Shaping a two-helix minibinder against Ybl149

A histidine flanked by two arginines stands out on one helix of the binding site on Ybl149, a protein from Escherichia coli. Beside it runs a largely nonpolar surface that extends to the target's N-terminus. The starting design was a minibinder of 63 residues that laid two helices across this site.

Target sequence, possibly a single domain of the protein: MNFTAPVILIEAGVAFFQATGKRRLLEVVCRLADHIDRVFGPDEDKLQGYPGHPEIELALMRLYEVTEEPRYLALTNYFVEQRGVQPHYYDQRI

Starting binder sequence: MDEEYIERLKRIIVEAEAKLDEELREMVELASGSPNGPDKAKEAREILRDLREVIKEDVLKPN

Predicted starting complex, target first:
């Protein structure tokens, strides 16, 4: 699944808020992130996949930083875990 | 200093909004194996509607 537009909009929405002070776009991208959270997640029959690009995690982290809403940090961590179920095990020489 | 940056952001926002309809529809279809599918589709449409309104009022309008 391709998440290009949602990722771009979340990042740009945060940047637009930071550059202009206008909150309405930020609020809409929060609802977009909430929608993604309802579609993907650890719960029951949600899609267990993750977006194919790590930029979603960065976008959600930026969203967390400006909103301070814990759910965006939680969603970021979920996608990081799903993406890298074992991405670093080749470095487990320790 | 930021005017070029803001204009770039505006263009990115408009272009991404134009593509969001297709990507949200695909996402909802992938998730629509349950009774929650119609609610997710309605939510996606409301997000798109509100996004377009905000773009017209706050993004495309000069301040």
């Amino acid at each position: 699944m391709n998440f290009t537009a949602p990722v771009i909009l979340i990042e740009a929405g945060v940047a637009f808020f930071q550059a202009t002070g206008k909150r309405r776009l930020l609020e809409v991208v929060c609802r977009l992130a909430d929608h993604i959270d309802r579609v993907f997640g650890p719960d029951e029959d949600k899609l267990q996949g993750y977006p194919g690009h790590p930029e979603i995690e960065l976008a959600l982290m930026r969203l967390y930083e400006v909103t301070e809403e814990p759910r965006y940090l939680a969603l970021t961590n979920y996608f990081v875990e799903q993406r890298g179920v074992q991405p670093h095990y080749y470095d487990q020489r320790i | 200093m930021d005017e070029e940056y803001i204009e770039r952001l505006k263009r990115i926002i408009v272009e991404a909004e134009a593509k969001l309809d297709e990507e949200l529809r695909e996402m909802v279809e992938l998730a629509s194996g349950s009774p929650n599918g119609p609610d997710k589709a309605k939510e996606a449409r409301e997000i798109l509607r509100d996004l377009r309104e905000v773009i017209k009022e706050d993004v495309l309008k000069p301040n």

All structures were predicted, and every verdict on binding was computed from their interfaces, not measured. Each mutant was built on and compared with the baseline, the best design up to that point.

The first mutant combined Tyr5Ile and Glu23Trp in the binder's first helix, and predicted affinity was about the same. Tyr5 had only grazed the target, and isoleucine made no lasting contact. Glu23 had hydrogen-bonded to the backbone of target Thr4 and Ala5. Tryptophan instead bonded to the backbone of target Asn2 and lay against Met1, Phe3, Pro6 and Ile36, perhaps an even exchange. The starting design remained the baseline.

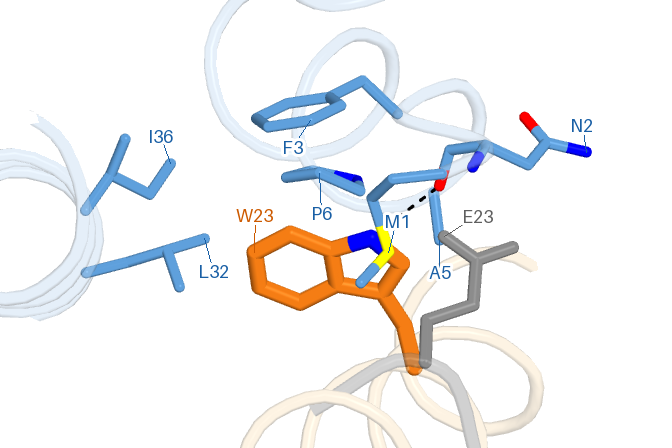
Glu23Trp near target Met1, Asn2, Phe3, Pro6 and Ile36, with the old side chain gray, the new one orange and target residues blue. Throughout, dashed lines are the polar contacts of just the one model drawn; the text follows the consensus of the predictions, so the two can differ.

Glu46Asp, in the second helix, left the modelled interface essentially unchanged and was not kept. Both acids merely brushed target Arg31, so shortening the side chain had little to disturb.

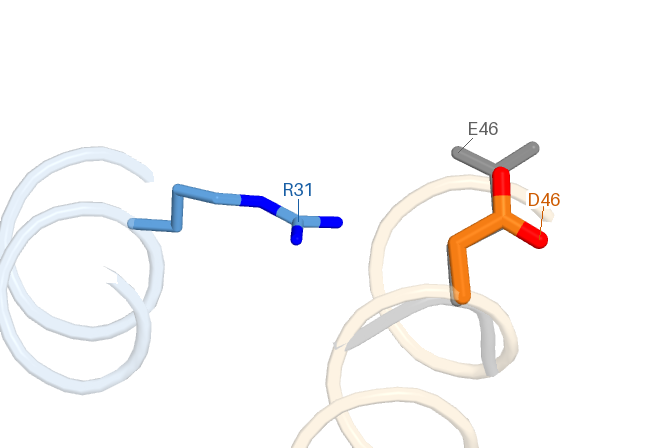
Glu46Asp beside target Arg31.

Ala16Phe with Glu26Trp, both in the first helix, scored level with the baseline. Phenylalanine kept alanine's contacts with target Ile8 and Leu9 and reached Thr4 and Ala5, while tryptophan settled against target Met1, which Glu26 had hardly met. However, binder Glu23 and Met27 lost some packing, which may have cancelled the gains. Both edits were dropped.

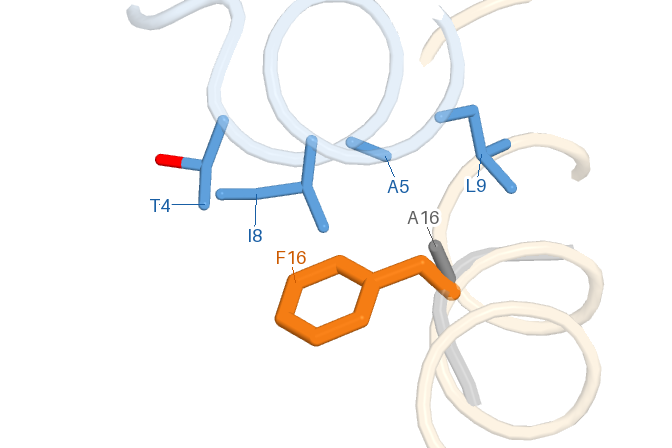
Ala16Phe with target Thr4, Ala5, Ile8 and Leu9.

Ala44Ile was expected neither to help nor to hurt. The larger side chain on the second helix turned a glancing approach to target His35 into packing, but binder Glu23 lost its packing on target Thr4, Ala5 and Pro6. The baseline stood.

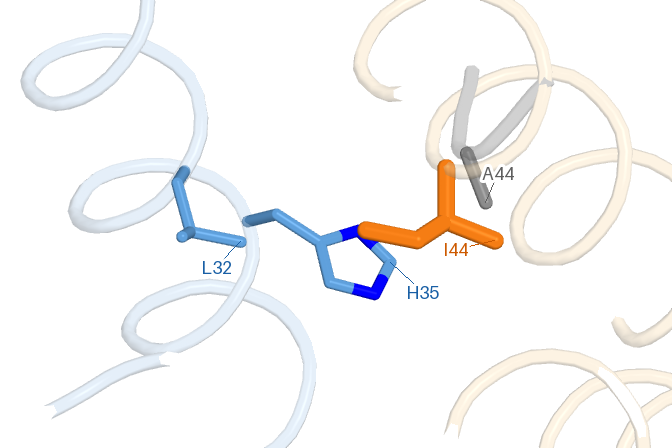
Ala44Ile near target Leu32 and His35.

The next mutant carried Leu9Ile and Glu17Asp in the first helix, with no appreciable change in predicted stability. Isoleucine retained contact with target Ala15 and added Phe16, while either acid at position 17 only skimmed target Leu9. These conservative edits preserved the local chemistry and were not carried forward.

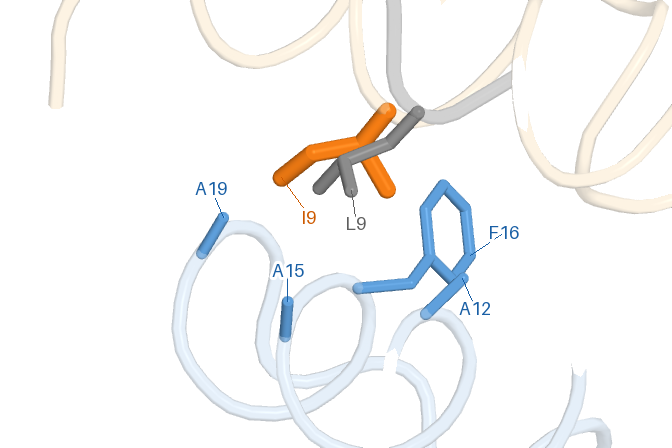
Leu9Ile among target Ala12, Ala15, Phe16 and Ala19.

With Leu24Asn and Ala44Leu, predicted affinity again held steady. Asparagine gave up the first helix's contact from position 24 to target Leu32, while leucine at 44 packed against target His35. A loss and a gain may have balanced, although isoleucine's similar contact had brought no net benefit. Neither edit was retained.

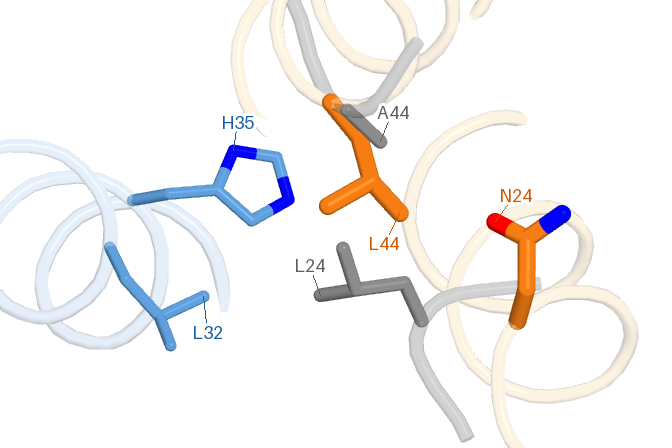
Ala44Leu and Leu24Asn with target Leu32 and His35.

Glu26Asp scored on a par with the baseline and was set aside. Glutamate had scarcely reached target Met1, and the shorter aspartate had no consistent partner, so little was at stake in this design.

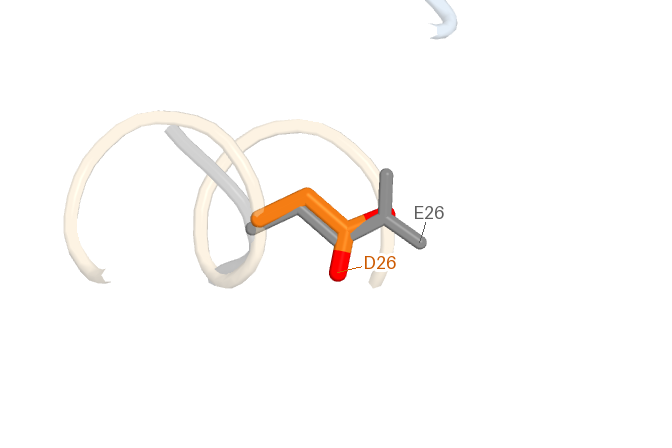
Glu26Asp, with no target residue near enough to be drawn.

Leu20Trp together with Glu23Thr was predicted neither to stabilize nor to destabilize the complex. Leu20, midway along the first helix, had nestled among target Ala5, Pro6, Leu9 and Leu32, whereas tryptophan touched only Leu9. Threonine kept contact with target Ala5 but lost the backbone hydrogen bonds. New contacts elsewhere, including binder Tyr5 with target Ala19, may have compensated, though the even result is not readily explained. The baseline was unchanged.

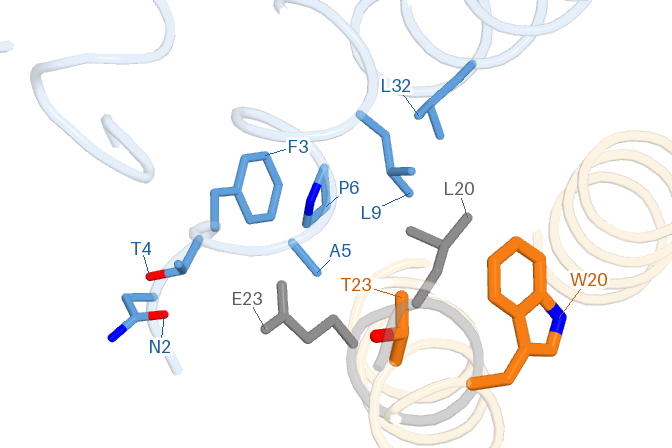
Leu20Trp and Glu23Thr near target Thr4, Ala5, Pro6, Leu9 and Leu32.

When Ile13Ala was paired with Val54Arg, the modelled interface deteriorated. Ile13, on the first helix, had packed against target Ala12, Phe16 and Leu25, and alanine lost that whole patch. On the second helix, arginine kept valine's contacts with target Arg24 and Leu25 and added Val28, but brought a positive charge close to Arg24. Either lost packing or repulsion could have been responsible, and the pair was discarded.

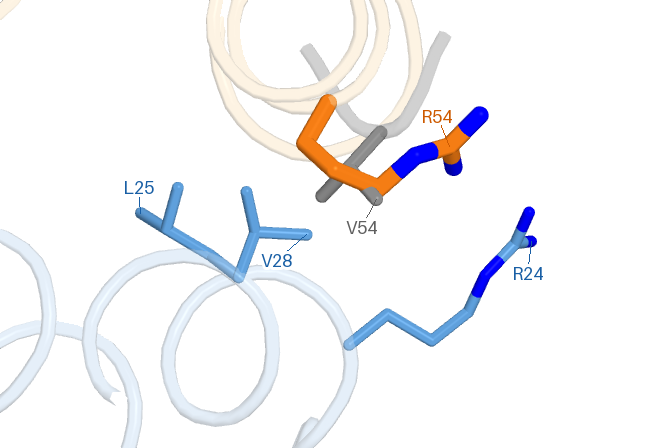
Val54Arg with target Arg24, Leu25 and Val28.

Ile13Trp and Val54Glu, at the same positions, gave lower predicted affinity and were also discarded. Tryptophan touched target Leu9, Ala12, Gly13 and Leu25 but missed Phe16. Glutamate lay against target Arg24 without forming a salt bridge and lost Leu25. The two mutants suggest that medium-sized nonpolar side chains suit this region, though neither separated the two positions.

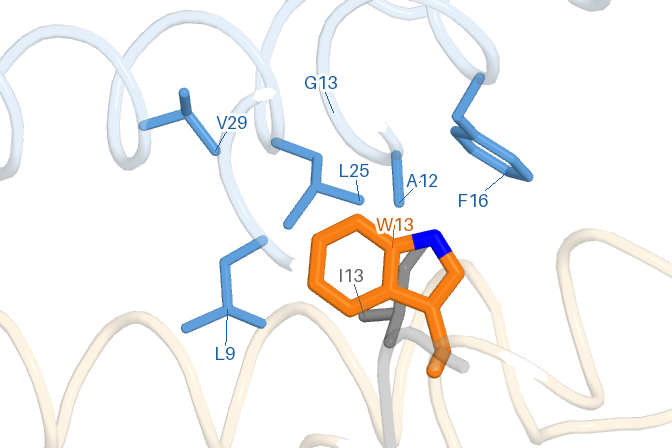
Ile13Trp among target Leu9, Ala12, Gly13, Phe16 and Leu25.

Lys40Leu, early in the second helix, was predicted to stabilize the complex. Lysine had made only marginal contact with target His35, Arg38 and Val39, and leucine packed against all of them. A nonpolar side chain probably fitted better against the valine, the histidine ring and the arginine's hydrocarbon stem, and it removed a positive charge near Arg38. This mutant became the baseline.

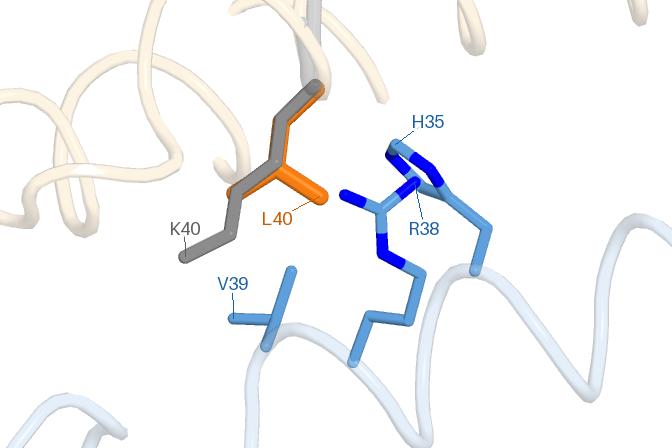
Lys40Leu with target His35, Arg38 and Val39.

Adding Met1Pro and Glu46Arg raised predicted affinity further. Binder Met1, at the start of the chain, had only brushed target Ala19, as Glu46 had target Arg31, and neither replacement made a persistent contact in this model. The contacts do not explain the gain. Both edits entered the baseline.

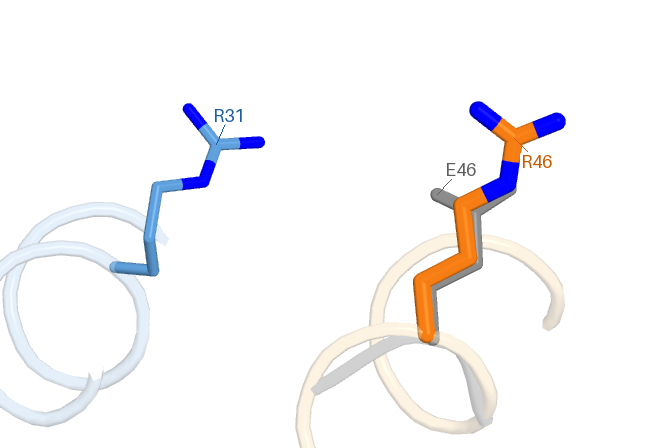
Glu46Arg near target Arg31.

The modelled interface improved with Glu23Asp and Arg25Glu, both in the first helix. Aspartate preserved the hydrogen bonds to the backbone of target Thr4 and Ala5, and its packing shifted from those residues to Phe3 while retaining Pro6. Binder Glu26 also came to rest on target Phe3. Position 25 had no regular partner before or after. The shorter acid may have let the helix sit more snugly against the target's N-terminus, but the edits were not tested apart. Both were carried forward.

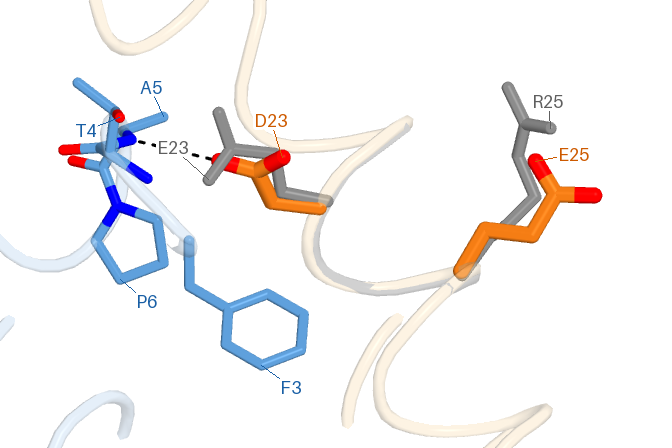
Glu23Asp and Arg25Glu with target Phe3, Thr4, Ala5 and Pro6.

Leu30Glu with Leu40Phe scored far below this new baseline. Leu30, late in the first helix, had packed against target Met1, Phe3 and Leu47, and glutamate kept only Met1. Phenylalanine at 40 touched the same residues as leucine, although binder Glu43 lost its hydrogen bond to target His35. Placing a charge in a nonpolar cluster was a plausible cause, but the larger ring may have contributed. The mutant was rejected.

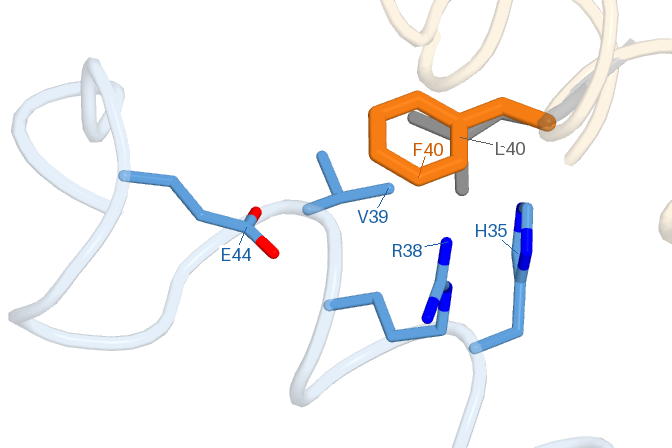
Leu40Phe beside target His35, Arg38 and Val39.

Asp23Glu and Leu30Gln together were predicted to destabilize the complex severely and were not kept. Glutamate maintained the backbone hydrogen bonds but lost target Phe3 and Pro6, while glutamine held only target Leu47. Binder Glu26 also left target Phe3. As in the preceding mutant, a polar residue at 30 accompanied a broad retreat from Phe3, suggesting that this ring needed to be covered.

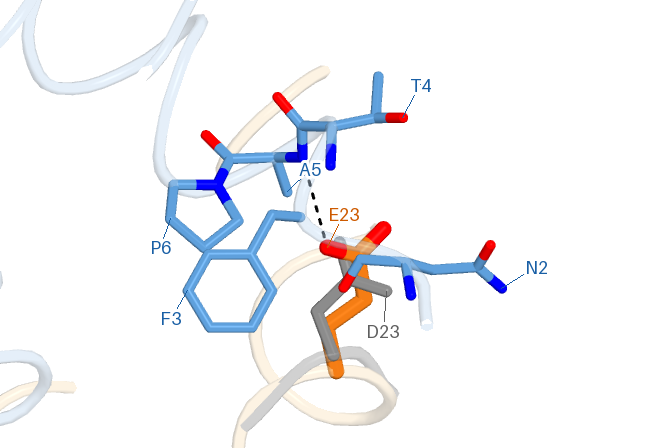
Asp23Glu near target Phe3, Thr4, Ala5 and Pro6.

Predicted affinity was much lower with Asp23Met and Leu40Trp. Methionine packed against target Met1, Phe3, Pro6 and Phe40, but could not replace aspartate's hydrogen bonds. Tryptophan kept target Val39 and reached Leu47 while abandoning His35 and Arg38. Each edit thus removed interactions of the baseline, and their shares of the loss could not be separated. Both were dropped.

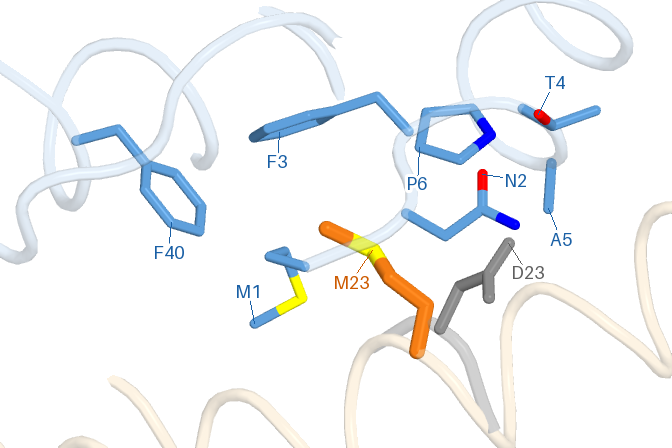
Asp23Met with target Met1, Phe3, Thr4, Ala5, Pro6 and Phe40.

Ile12Glu with Glu26Met, both in the first helix, was expected to hurt binding. Position 12 stayed at the fringe of target Ile8 and Ala12, and methionine touched target Met1 and Phe3 just as glutamate had. These local contacts offer no clear explanation, although binder Ile6 lost target Thr20 and binder Glu43 lost its hydrogen bond to target His35. The baseline was retained.

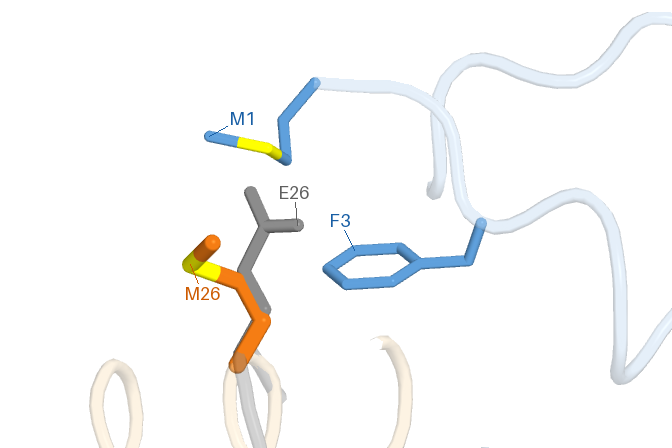
Glu26Met beside target Met1 and Phe3.

Asp23Tyr, made alone, scored below the baseline and was rejected. The ring covered target Met1, Phe3 and Pro6, but the backbone hydrogen bonds vanished, and binder Glu26 and Met27 lost target Phe3. Tryptophan and threonine had been tolerated here in earlier paired edits, so those bonds were not indispensable. Aspartate's advantage probably lay in forming them while leaving room for its neighbors.

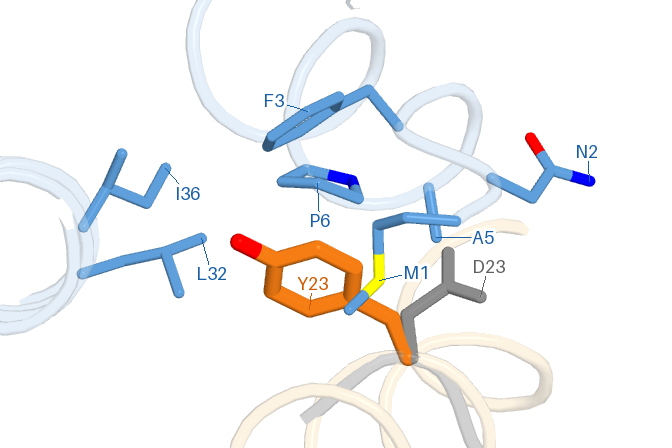
Asp23Tyr near target Met1, Phe3, Ala5 and Pro6.

With Glu26Pro, the modelled interface deteriorated sharply. Glutamate's packing on target Met1 and Phe3 disappeared, as did the hydrogen bond from binder Ser34 to the backbone of target Asp45. Aspartate at 26 had also lacked contacts, without penalty in the starting design. The loss may therefore reflect both the newer Phe3 contact and proline's tendency to distort a helix. The edit was not kept.

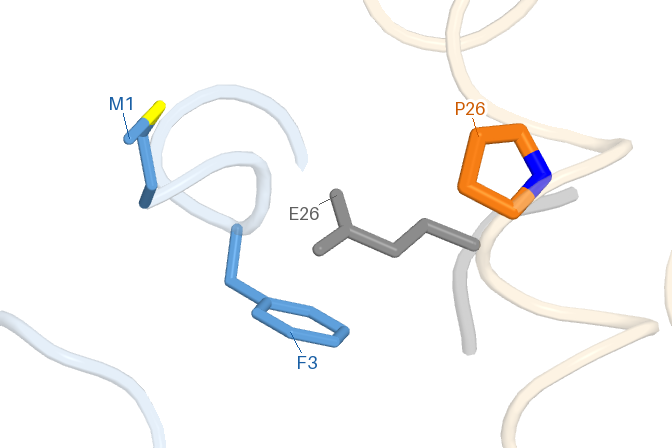
Glu26Pro with target Met1 and Phe3.

The best design overall carried Met1Pro, Glu23Asp, Arg25Glu, Lys40Leu and Glu46Arg. It scored far above the starting design, and its interface was predicted with confidence.

Final binder sequence: PDEEYIERLKRIIVEAEAKLDEDLEEMVELASGSPNGPDLAKEARRILRDLREVIKEDVLKPN

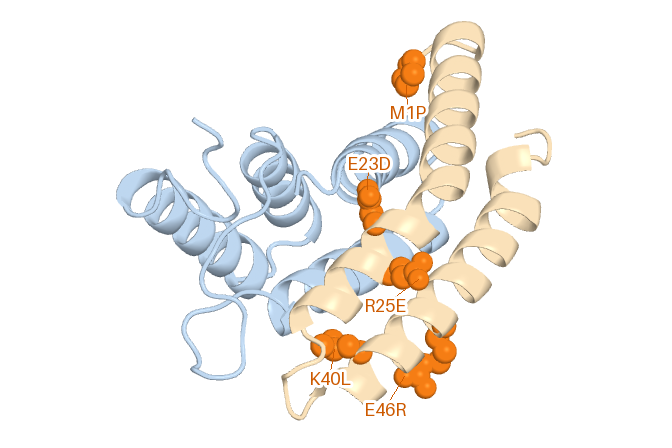
The whole final complex, with the target pale blue, the binder pale orange and side chains that differ from the start as orange spheres.

For this target, the predictions favor a nonpolar core of moderately sized side chains. On the binder's first helix, Ile13 covers target Ala12, Phe16 and Leu25, Leu20 meets target Leu9 and Leu32, and Met27 and Leu30 gather around target Phe3. On the second, Val54 meets target Leu25, and Leu40, the only edit to improve the prediction on its own, lies against target His35, Arg38 and Val39. At position 23, the models favor a short acid that bonds to the backbone of target Thr4 and Ala5, with Glu26 packing nearby.

Along the target's basic edge, the final model pairs binder Glu43 with target His35 and Arg38, binder Asp50 with target Arg31, and binder Glu57 and Asp58 with target Arg24, though these acids were never varied. The predictions argue against proline at 26 and tyrosine in place of Asp23. Less certainly, since the edits came in pairs, they disfavor polar residues at 30, aromatic rings at 40, charges at 54, and much smaller or larger side chains at 13. Extra contact alone, as at positions 16 and 44, brought no predicted gain.